# Minibinder interface review: a Planctomycetia DUF1871 protein

## The starting design

The starting design is a 76-residue minibinder that lays two helices against a DUF1871 domain-containing protein from Planctomycetia. Nothing here has been assayed; all structures and effects on binding are model predictions.

Target: MADLYEVVREAVHTKWDPIGIGESALELGEYDSYVSGLCNLLRSNPSEVEVFGYLWIVETDSLGLMGNRQATEQFAKWLRELVST

Starting binder: SPMTPAERRREIRRLQEILDRAYGMEDTNVERLEAAERRGGPAGAREAAKRHNNIASTLRLIEYFERLLEEVLAQA

A model of the two together, with the target as the first chain:
């Protein structure tokens, strides 16, 4: 079974990627600083809303983007399902 | 290896769109840095430090994609 950190790190860069960097995102590690905090949240048995809230703050406050609510909601759902099994 | 003209145009547009977002991120962080400096105090200082870090990180991203764009433009 893959390590939670590594699965989440890859997903943040390849499934979410809110800046839209694309193929190079993972190699650059652009979102690495948010992965440990996200993993800690995911280990706490969070609601989907709590996962979304973390991601939304990263997107709109930390990164300074306008935010893509639908994409971020879909990714939050995917993350919660990942750790619910 | 060389790209077709259509591939080159798409790559230039892709890189320009990423850079436009990154420039916007810098603008937002500079605005928030200025607001944090006006607020002052310990909370203002914490926010200003965050914004300085974000500005530096976004600059590295901009430099990376500006180099890629320069390379694609040079292939013509």
């Amino acid at each position: 079974m893959a390590d939670l950190y590594e699965v989440v790190r890859e997903a943040v860069h390849t499934k979410w990627d809110p800046i839209g960097i694309g193929e190079s995102a993972l190699e650059l590690g652009e979102y690495d600083s948010y992965v440990s905090g996200l993993c800690n949240l995911l280990r706490s048995n969070p609601s989907e809303v709590e996962v979304f809230g973390y991601l939304w703050i990263v997107e709109t406050d930390s990164l300074g983007l306008m935010g893509n609510r639908q994409a971020t909601e879909q990714f939050a759902k995917w993350l919660r399902e990942l750790v619910s099994t | 290896s060389p790209m077709t003209p259509a591939e080159r145009r798409r790559e230039i547009r892709r890189l320009q769109e990423i850079l436009d977002r990154a420039y916007g991120m810098e603008d937002t962080n500079v605005e928030r840095l200025e607001a944090a400096e006006r607020r002052g105090g310990p909370a203002g200082a914490r926010e200003a430090a965050k914004r300085h870090n974000n500005i530096a990180s976004t600059l590295r991203l901009i430099e990376y994609f500006e180099r890629l764009l320069e390379e694609v433009l040079a292939q013509a």

The binder's Ile18, Arg21, Met25, Leu61 and Phe65 gather around the target's Ile19–Ile21 loop. Further along, binder Arg32, Lys50 and Arg51 form salt bridges with target Asp61, where a helix runs into a loop. Substitutions are always in the binder, and each mutant is built on the best design so far, called the working design.

## The Asp61 flank and the Ile21 loop

Predicted affinity after Glu47Thr/Leu68Lys improves, and both substitutions are kept. Glu47, on helix 2, puts a negative charge near target Asp61, whereas threonine is neutral and makes no lasting contact. Position 68 stays clear of the target either way, so relief of repulsion is the likelier explanation, though it is not isolated.

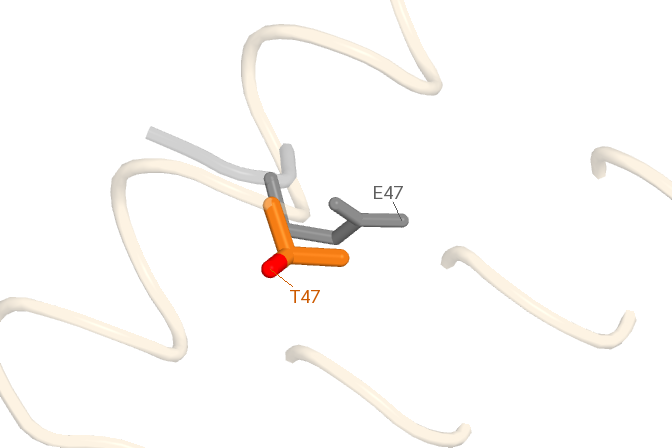
Glu47Thr, with the old side chain gray and the new one orange; target residues, blue in these close-ups, are too distant to appear. In every panel, a dashed line is a polar contact in that particular model; the text goes by what most predictions agree on, which may be fewer bonds.

Introduced into the working design, Arg14Pro/Ile18Val/Tyr64Arg produces a predicted loss in binding. On helix 1, proline gives up Arg14's hydrogen bond to the backbone of target Ile21, and the shorter Val18 only grazes the loop. Arg64 still meets target Leu28, but binder Phe65 no longer does. Looser packing and proline's poor fit in helices may both contribute.

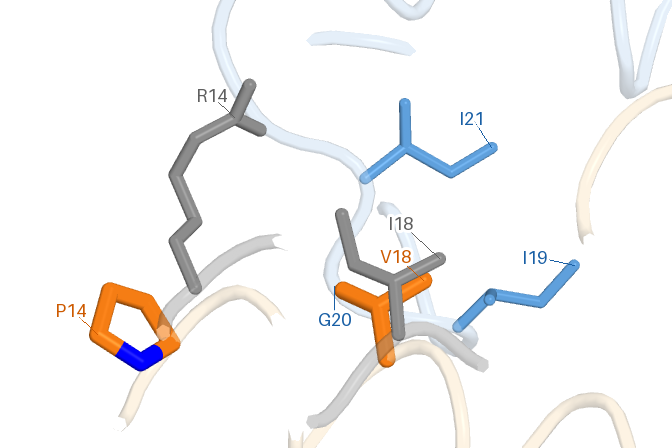
Ile18Val and Arg14Pro beside target Ile19, Gly20 and Ile21.

Relative to the working design, Arg14Trp/Thr28Tyr/Phe65Asn greatly weakens the predicted association, leaving no reliable placement. Phe65 covers target Ile21 and Leu28, a nonpolar surface ill suited to asparagine. Tyrosine may also crowd target Gly64, which Thr28 lies against.

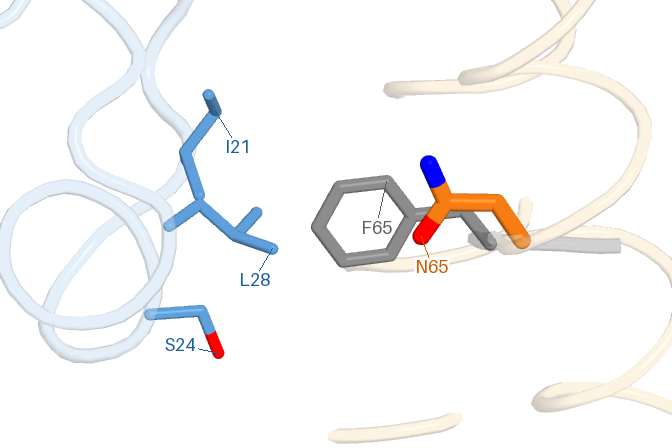
Phe65Asn, overlaid on the earlier pose, with target Ile21, Ser24 and Leu28.

## Binder position 61 and its surroundings

With Arg14Lys/Arg21Phe/Leu61Asn, predicted affinity falls sharply and the binder's position becomes uncertain. Leu61, on helix 2, rests against target Ile19, Ile21 and Glu30, so asparagine would bring a polar group into a largely hydrophobic contact. Phenylalanine, meanwhile, cannot replace Arg21's hydrogen bond to the backbone of target Ile19.

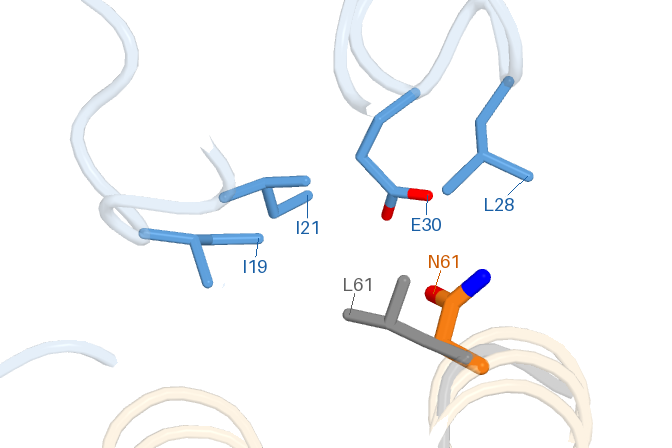
Leu61Asn, overlaid on the earlier pose, with target Ile19, Ile21, Leu28 and Glu30.

Ile18Val/Lys50Arg/Leu61Phe produces a large predicted loss in binding, with no dependable docking. Val18 has already appeared in a docked mutant, and Arg50 keeps the charge that pairs with target Asp61. Suspicion therefore falls on Phe61, whose ring may not fit leucine's space.

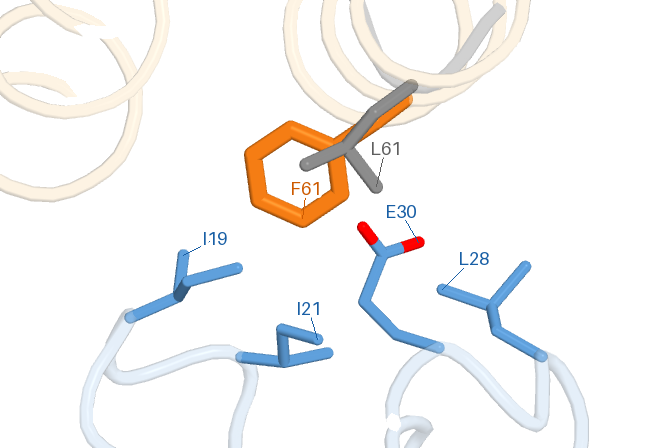
Leu61Phe among target Ile19, Ile21, Leu28 and Glu30.

Leu61Phe/Phe65Met also greatly weakens the modelled association and yields no trustworthy complex. Both positions beside target Ile21 remain hydrophobic, which suggests that shape matters too. Phe61 recurs, although losing the ring at 65 could contribute.

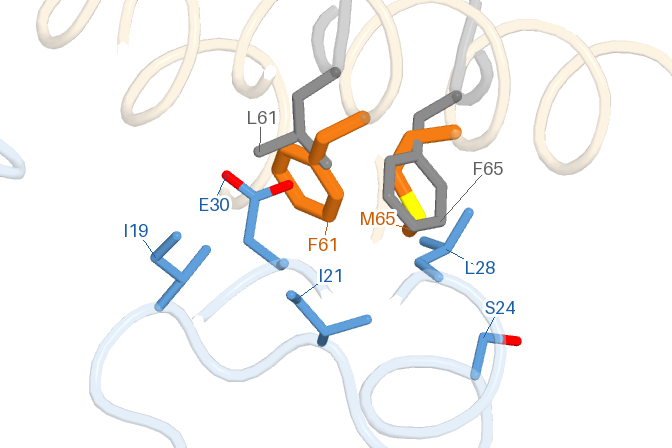
Leu61Phe and Phe65Met with target Ile19, Ile21, Ser24, Leu28 and Glu30.

After Arg14Asn/Asn29Ser/Leu61Tyr, expected affinity is much reduced and no clear binding mode emerges. Asn29 only brushes the target's Asp61–Gly64 stretch, so it has little to lose. Another aromatic at 61 is the more plausible cause, though Arg14 is replaced as well.

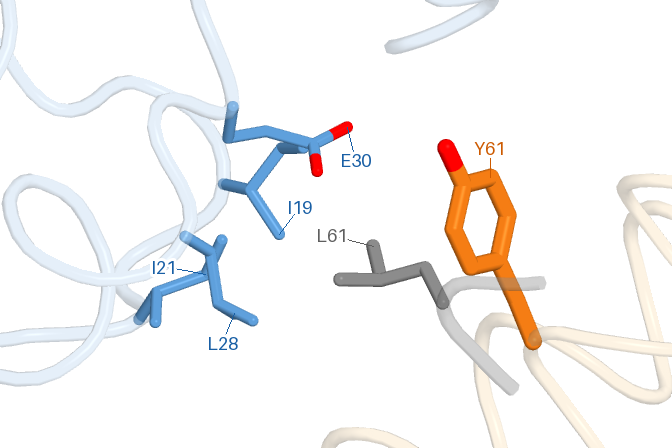
Leu61Tyr, overlaid on the earlier pose, with target Ile19, Ile21, Leu28 and Glu30.

## The target's Thr60–Leu65 stretch

Introduced into the working design, Thr28Ala/Asn29Gln/Asn54Ile produces a predicted gain in binding and is carried forward. Ala28 keeps the contact with target Gly64. Gln29, one methylene longer than asparagine, reaches the backbone of target Asp61 and Ser62 and hydrogen-bonds there. Ile54 trades a hydrogen bond to target Ser62 for packing against it, while binder Leu61 slips off target Ile21. The added reach and nonpolar contact could both help.

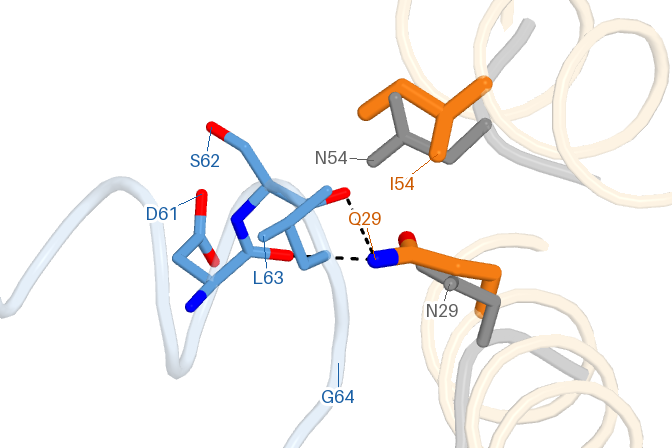
Asn29Gln and Asn54Ile along target Asp61, Ser62, Leu63 and Gly64.

Arg32Asn/Leu61Asp greatly weakens the predicted association, and the binder cannot be placed with confidence. Arg32 hydrogen-bonds to the backbone of target Thr60 and Asp61 and pairs with the latter's charge; asparagine is short and neutral. Aspartate at binder position 61 would face hydrophobic Ile19 and acidic Glu30 on the target. Either change could suffice.

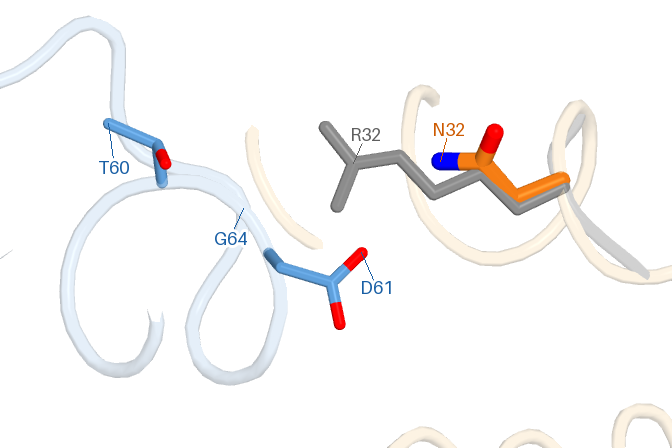
Arg32Asn, overlaid on the earlier pose, with target Thr60, Asp61 and Gly64.

Predicted affinity after Ile18Gln/Lys50His/Tyr64Val drops steeply, with no convincing arrangement of the chains. Mostly neutral histidine is a poor substitute in Lys50's salt bridge to target Asp61. Gln18 puts polarity by target Ile21, and Val64 offers less surface to target Leu28, so the cost may be shared.

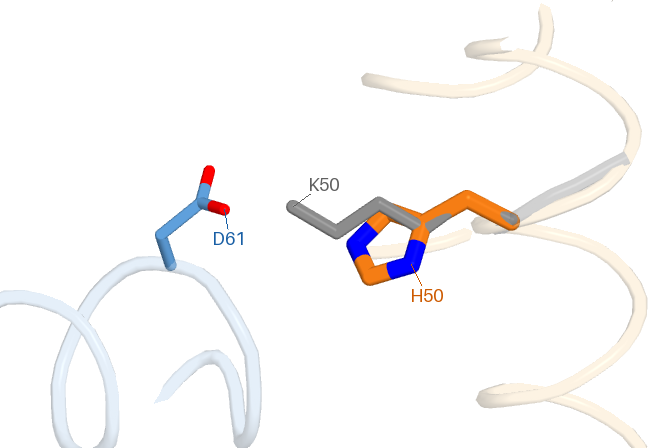
Lys50His, overlaid on the earlier pose, with target Asp61.

Met25Ala/Ile54Val produces a large predicted loss in binding, although the binder still docks. Met25 spans target Ile19, Leu63 and Leu65, linking both halves of the site, whereas alanine meets only target Gly64. Val54 scarcely reaches target Ser62. Lost hydrophobic packing probably explains the result, with the larger change at position 25.

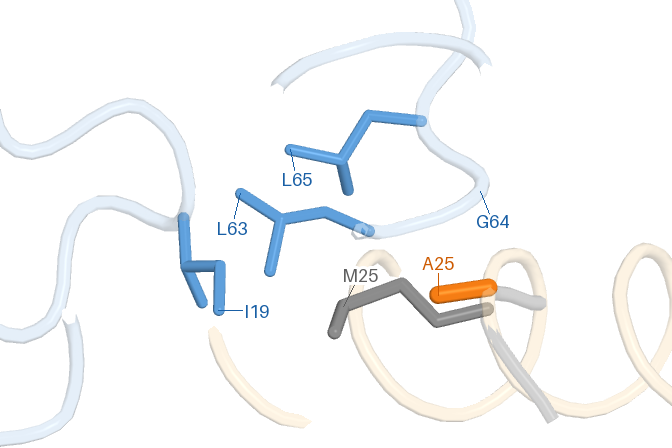
Met25Ala with target Ile19, Leu63, Gly64 and Leu65.

## Polar contacts around Ile19 and Asp61

Relative to the working design, Arg21Glu/Lys50Arg/Tyr64Gln greatly weakens the modelled association and leaves the docking unresolved. Glutamate cannot donate Arg21's hydrogen bond to the backbone of target Ile19, and Gln64 removes the ring lying on target Leu28. Arg50 conserves charge, but its own effect remains unknown.

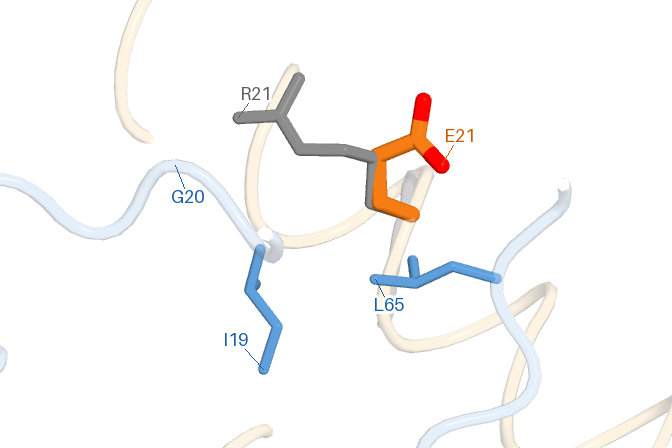
Arg21Glu, overlaid on the earlier pose, with target Ile19, Gly20 and Leu65.

With Ile18Gln/Gln29Phe/Arg32Lys, predicted affinity is far lower and no credible complex forms. Phe29 cannot make glutamine's hydrogen bonds, and Lys32 keeps the charge but lacks the guanidinium group that engages the backbone of target Thr60 and Asp61. Gln18 again puts a polar group beside target Ile21, so the causes cannot be separated.

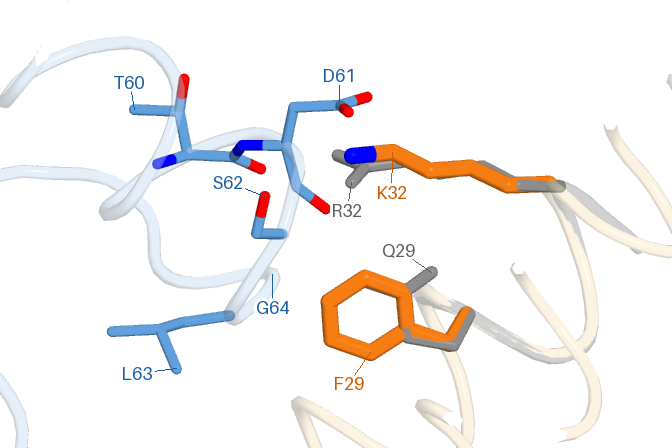
Arg32Lys and Gln29Phe, overlaid on the earlier pose, with target Thr60 through Gly64.

Arg14Lys/Tyr23His/Arg51Tyr produces a predicted gain in binding and becomes the working design. Tyr51 replaces a salt bridge with hydrogen bonding to target Asp61's side chain, while still bonding to its backbone. Binder Arg32 loses its salt bridge too, Gln29 shifts from target Asp61 toward Leu63, and Arg21 gains a bond to the backbone of target Gly20. Neither Lys14 nor His23 holds a contact, so Arg14's hydrogen bond is dispensable here. Tyr51 is the likeliest contributor, perhaps by easing the crowding of positive charges.

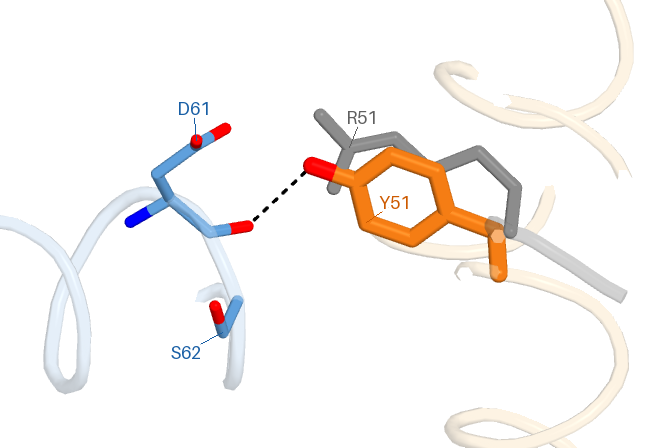
Arg51Tyr beside target Asp61 and Ser62.

Ala56Gln/Gln75Met leaves the predicted association about the same and is not kept. Position 56, on helix 2, and position 75, in the tail, do not engage the target before or after, consistent with the neutral result.

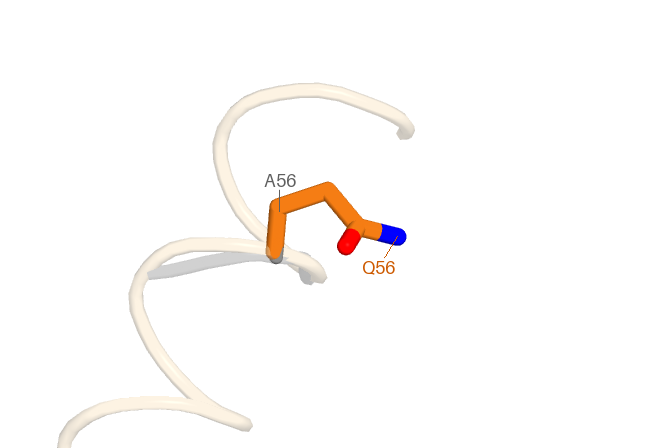
Ala56Gln, with no target residue near enough to draw.

Expected affinity after Arg21Lys/Lys50His/Leu61Ile is greatly reduced, though the complex persists. Lys21 bonds to the backbone of target Ile19 but no longer to Gly20. His50 loses the salt bridge to target Asp61, and Ile61 keeps target Glu30 while leaving Ile19 and Ile21. Binder Arg32 regains its salt bridge and binder Ser57 bonds to target Glu30, apparently too little to compensate.

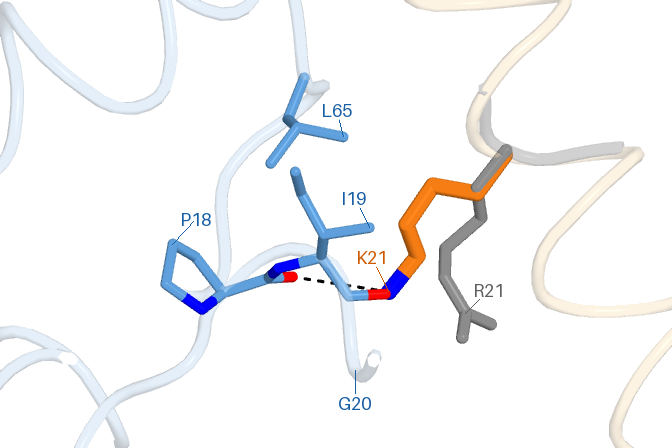
Arg21Lys with target Pro18, Ile19, Gly20 and Leu65.

Introduced into the working design, Arg21His/Ile54Ser produces a large predicted loss in binding, with no settled placement. Histidine is probably too short to reproduce Arg21's bonds to the backbone of target Ile19 and Gly20, and serine offers less packing against target Ser62.

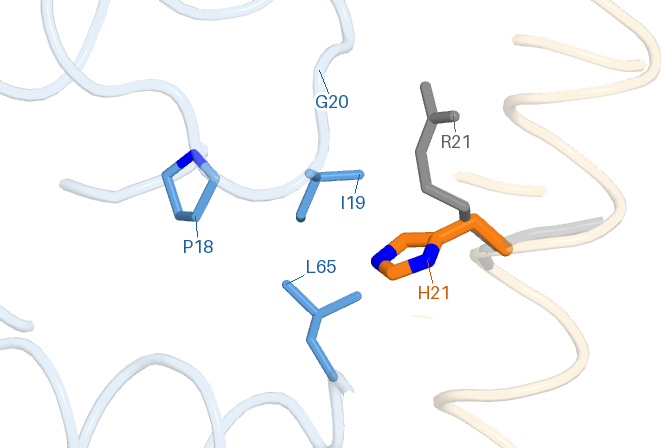
Arg21His, overlaid on the earlier pose, with target Pro18, Ile19, Gly20 and Leu65.

## The final complex

The best design carries Arg14Lys/Tyr23His/Thr28Ala/Asn29Gln/Glu47Thr/Arg51Tyr/Asn54Ile/Leu68Lys. It is predicted to bind far better than the starting design, with a confidently modelled interface.

Final binder: SPMTPAERRREIRKLQEILDRAHGMEDAQVERLEAAERRGGPAGARTAAKYHNIIASTLRLIEYFERKLEEVLAQA

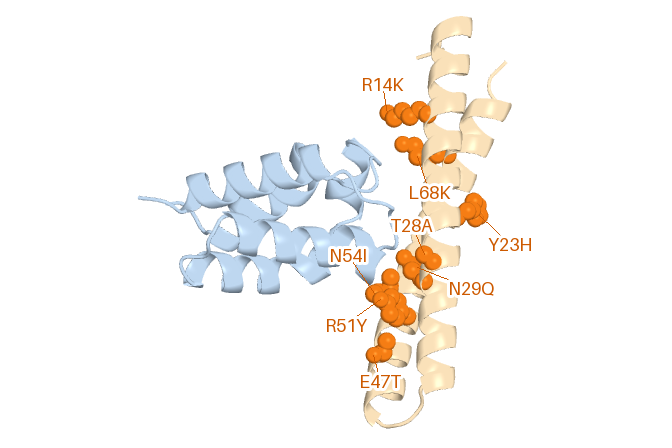
The final complex, with the target pale blue, the binder pale orange and side chains changed from the start as orange spheres.

## What this target wants

The predictions favor closely fitted hydrophobic cover: binder Met25 across target Ile19, Leu63 and Leu65, Leu61 against target Ile19 and Ile21, Ile18 and Phe65 on target Ile21, and Tyr64 on target Leu28. Small Ala28 and nonpolar Ile54 suit target Gly64 and Ser62, respectively.

They also favor long hydrogen-bond donors that reach the target backbone: binder Arg21 at Ile19 and Gly20, Gln29 at Leu63, and Arg32 at Thr60 and Asp61. Around target Asp61, they prefer Lys50 as the charge partner, Tyr51 for hydrogen bonding, and a neutral residue at 47.

The predictions argue against an acid near target Asp61, against trimming binder Met25 and Ile54 together, and against replacing Arg21 or Leu61. Every mutant altering Leu61 fares far worse, whether the replacement is polar, acidic, aromatic or isoleucine. All substitutions are tested in groups, so these single-position preferences remain inferences.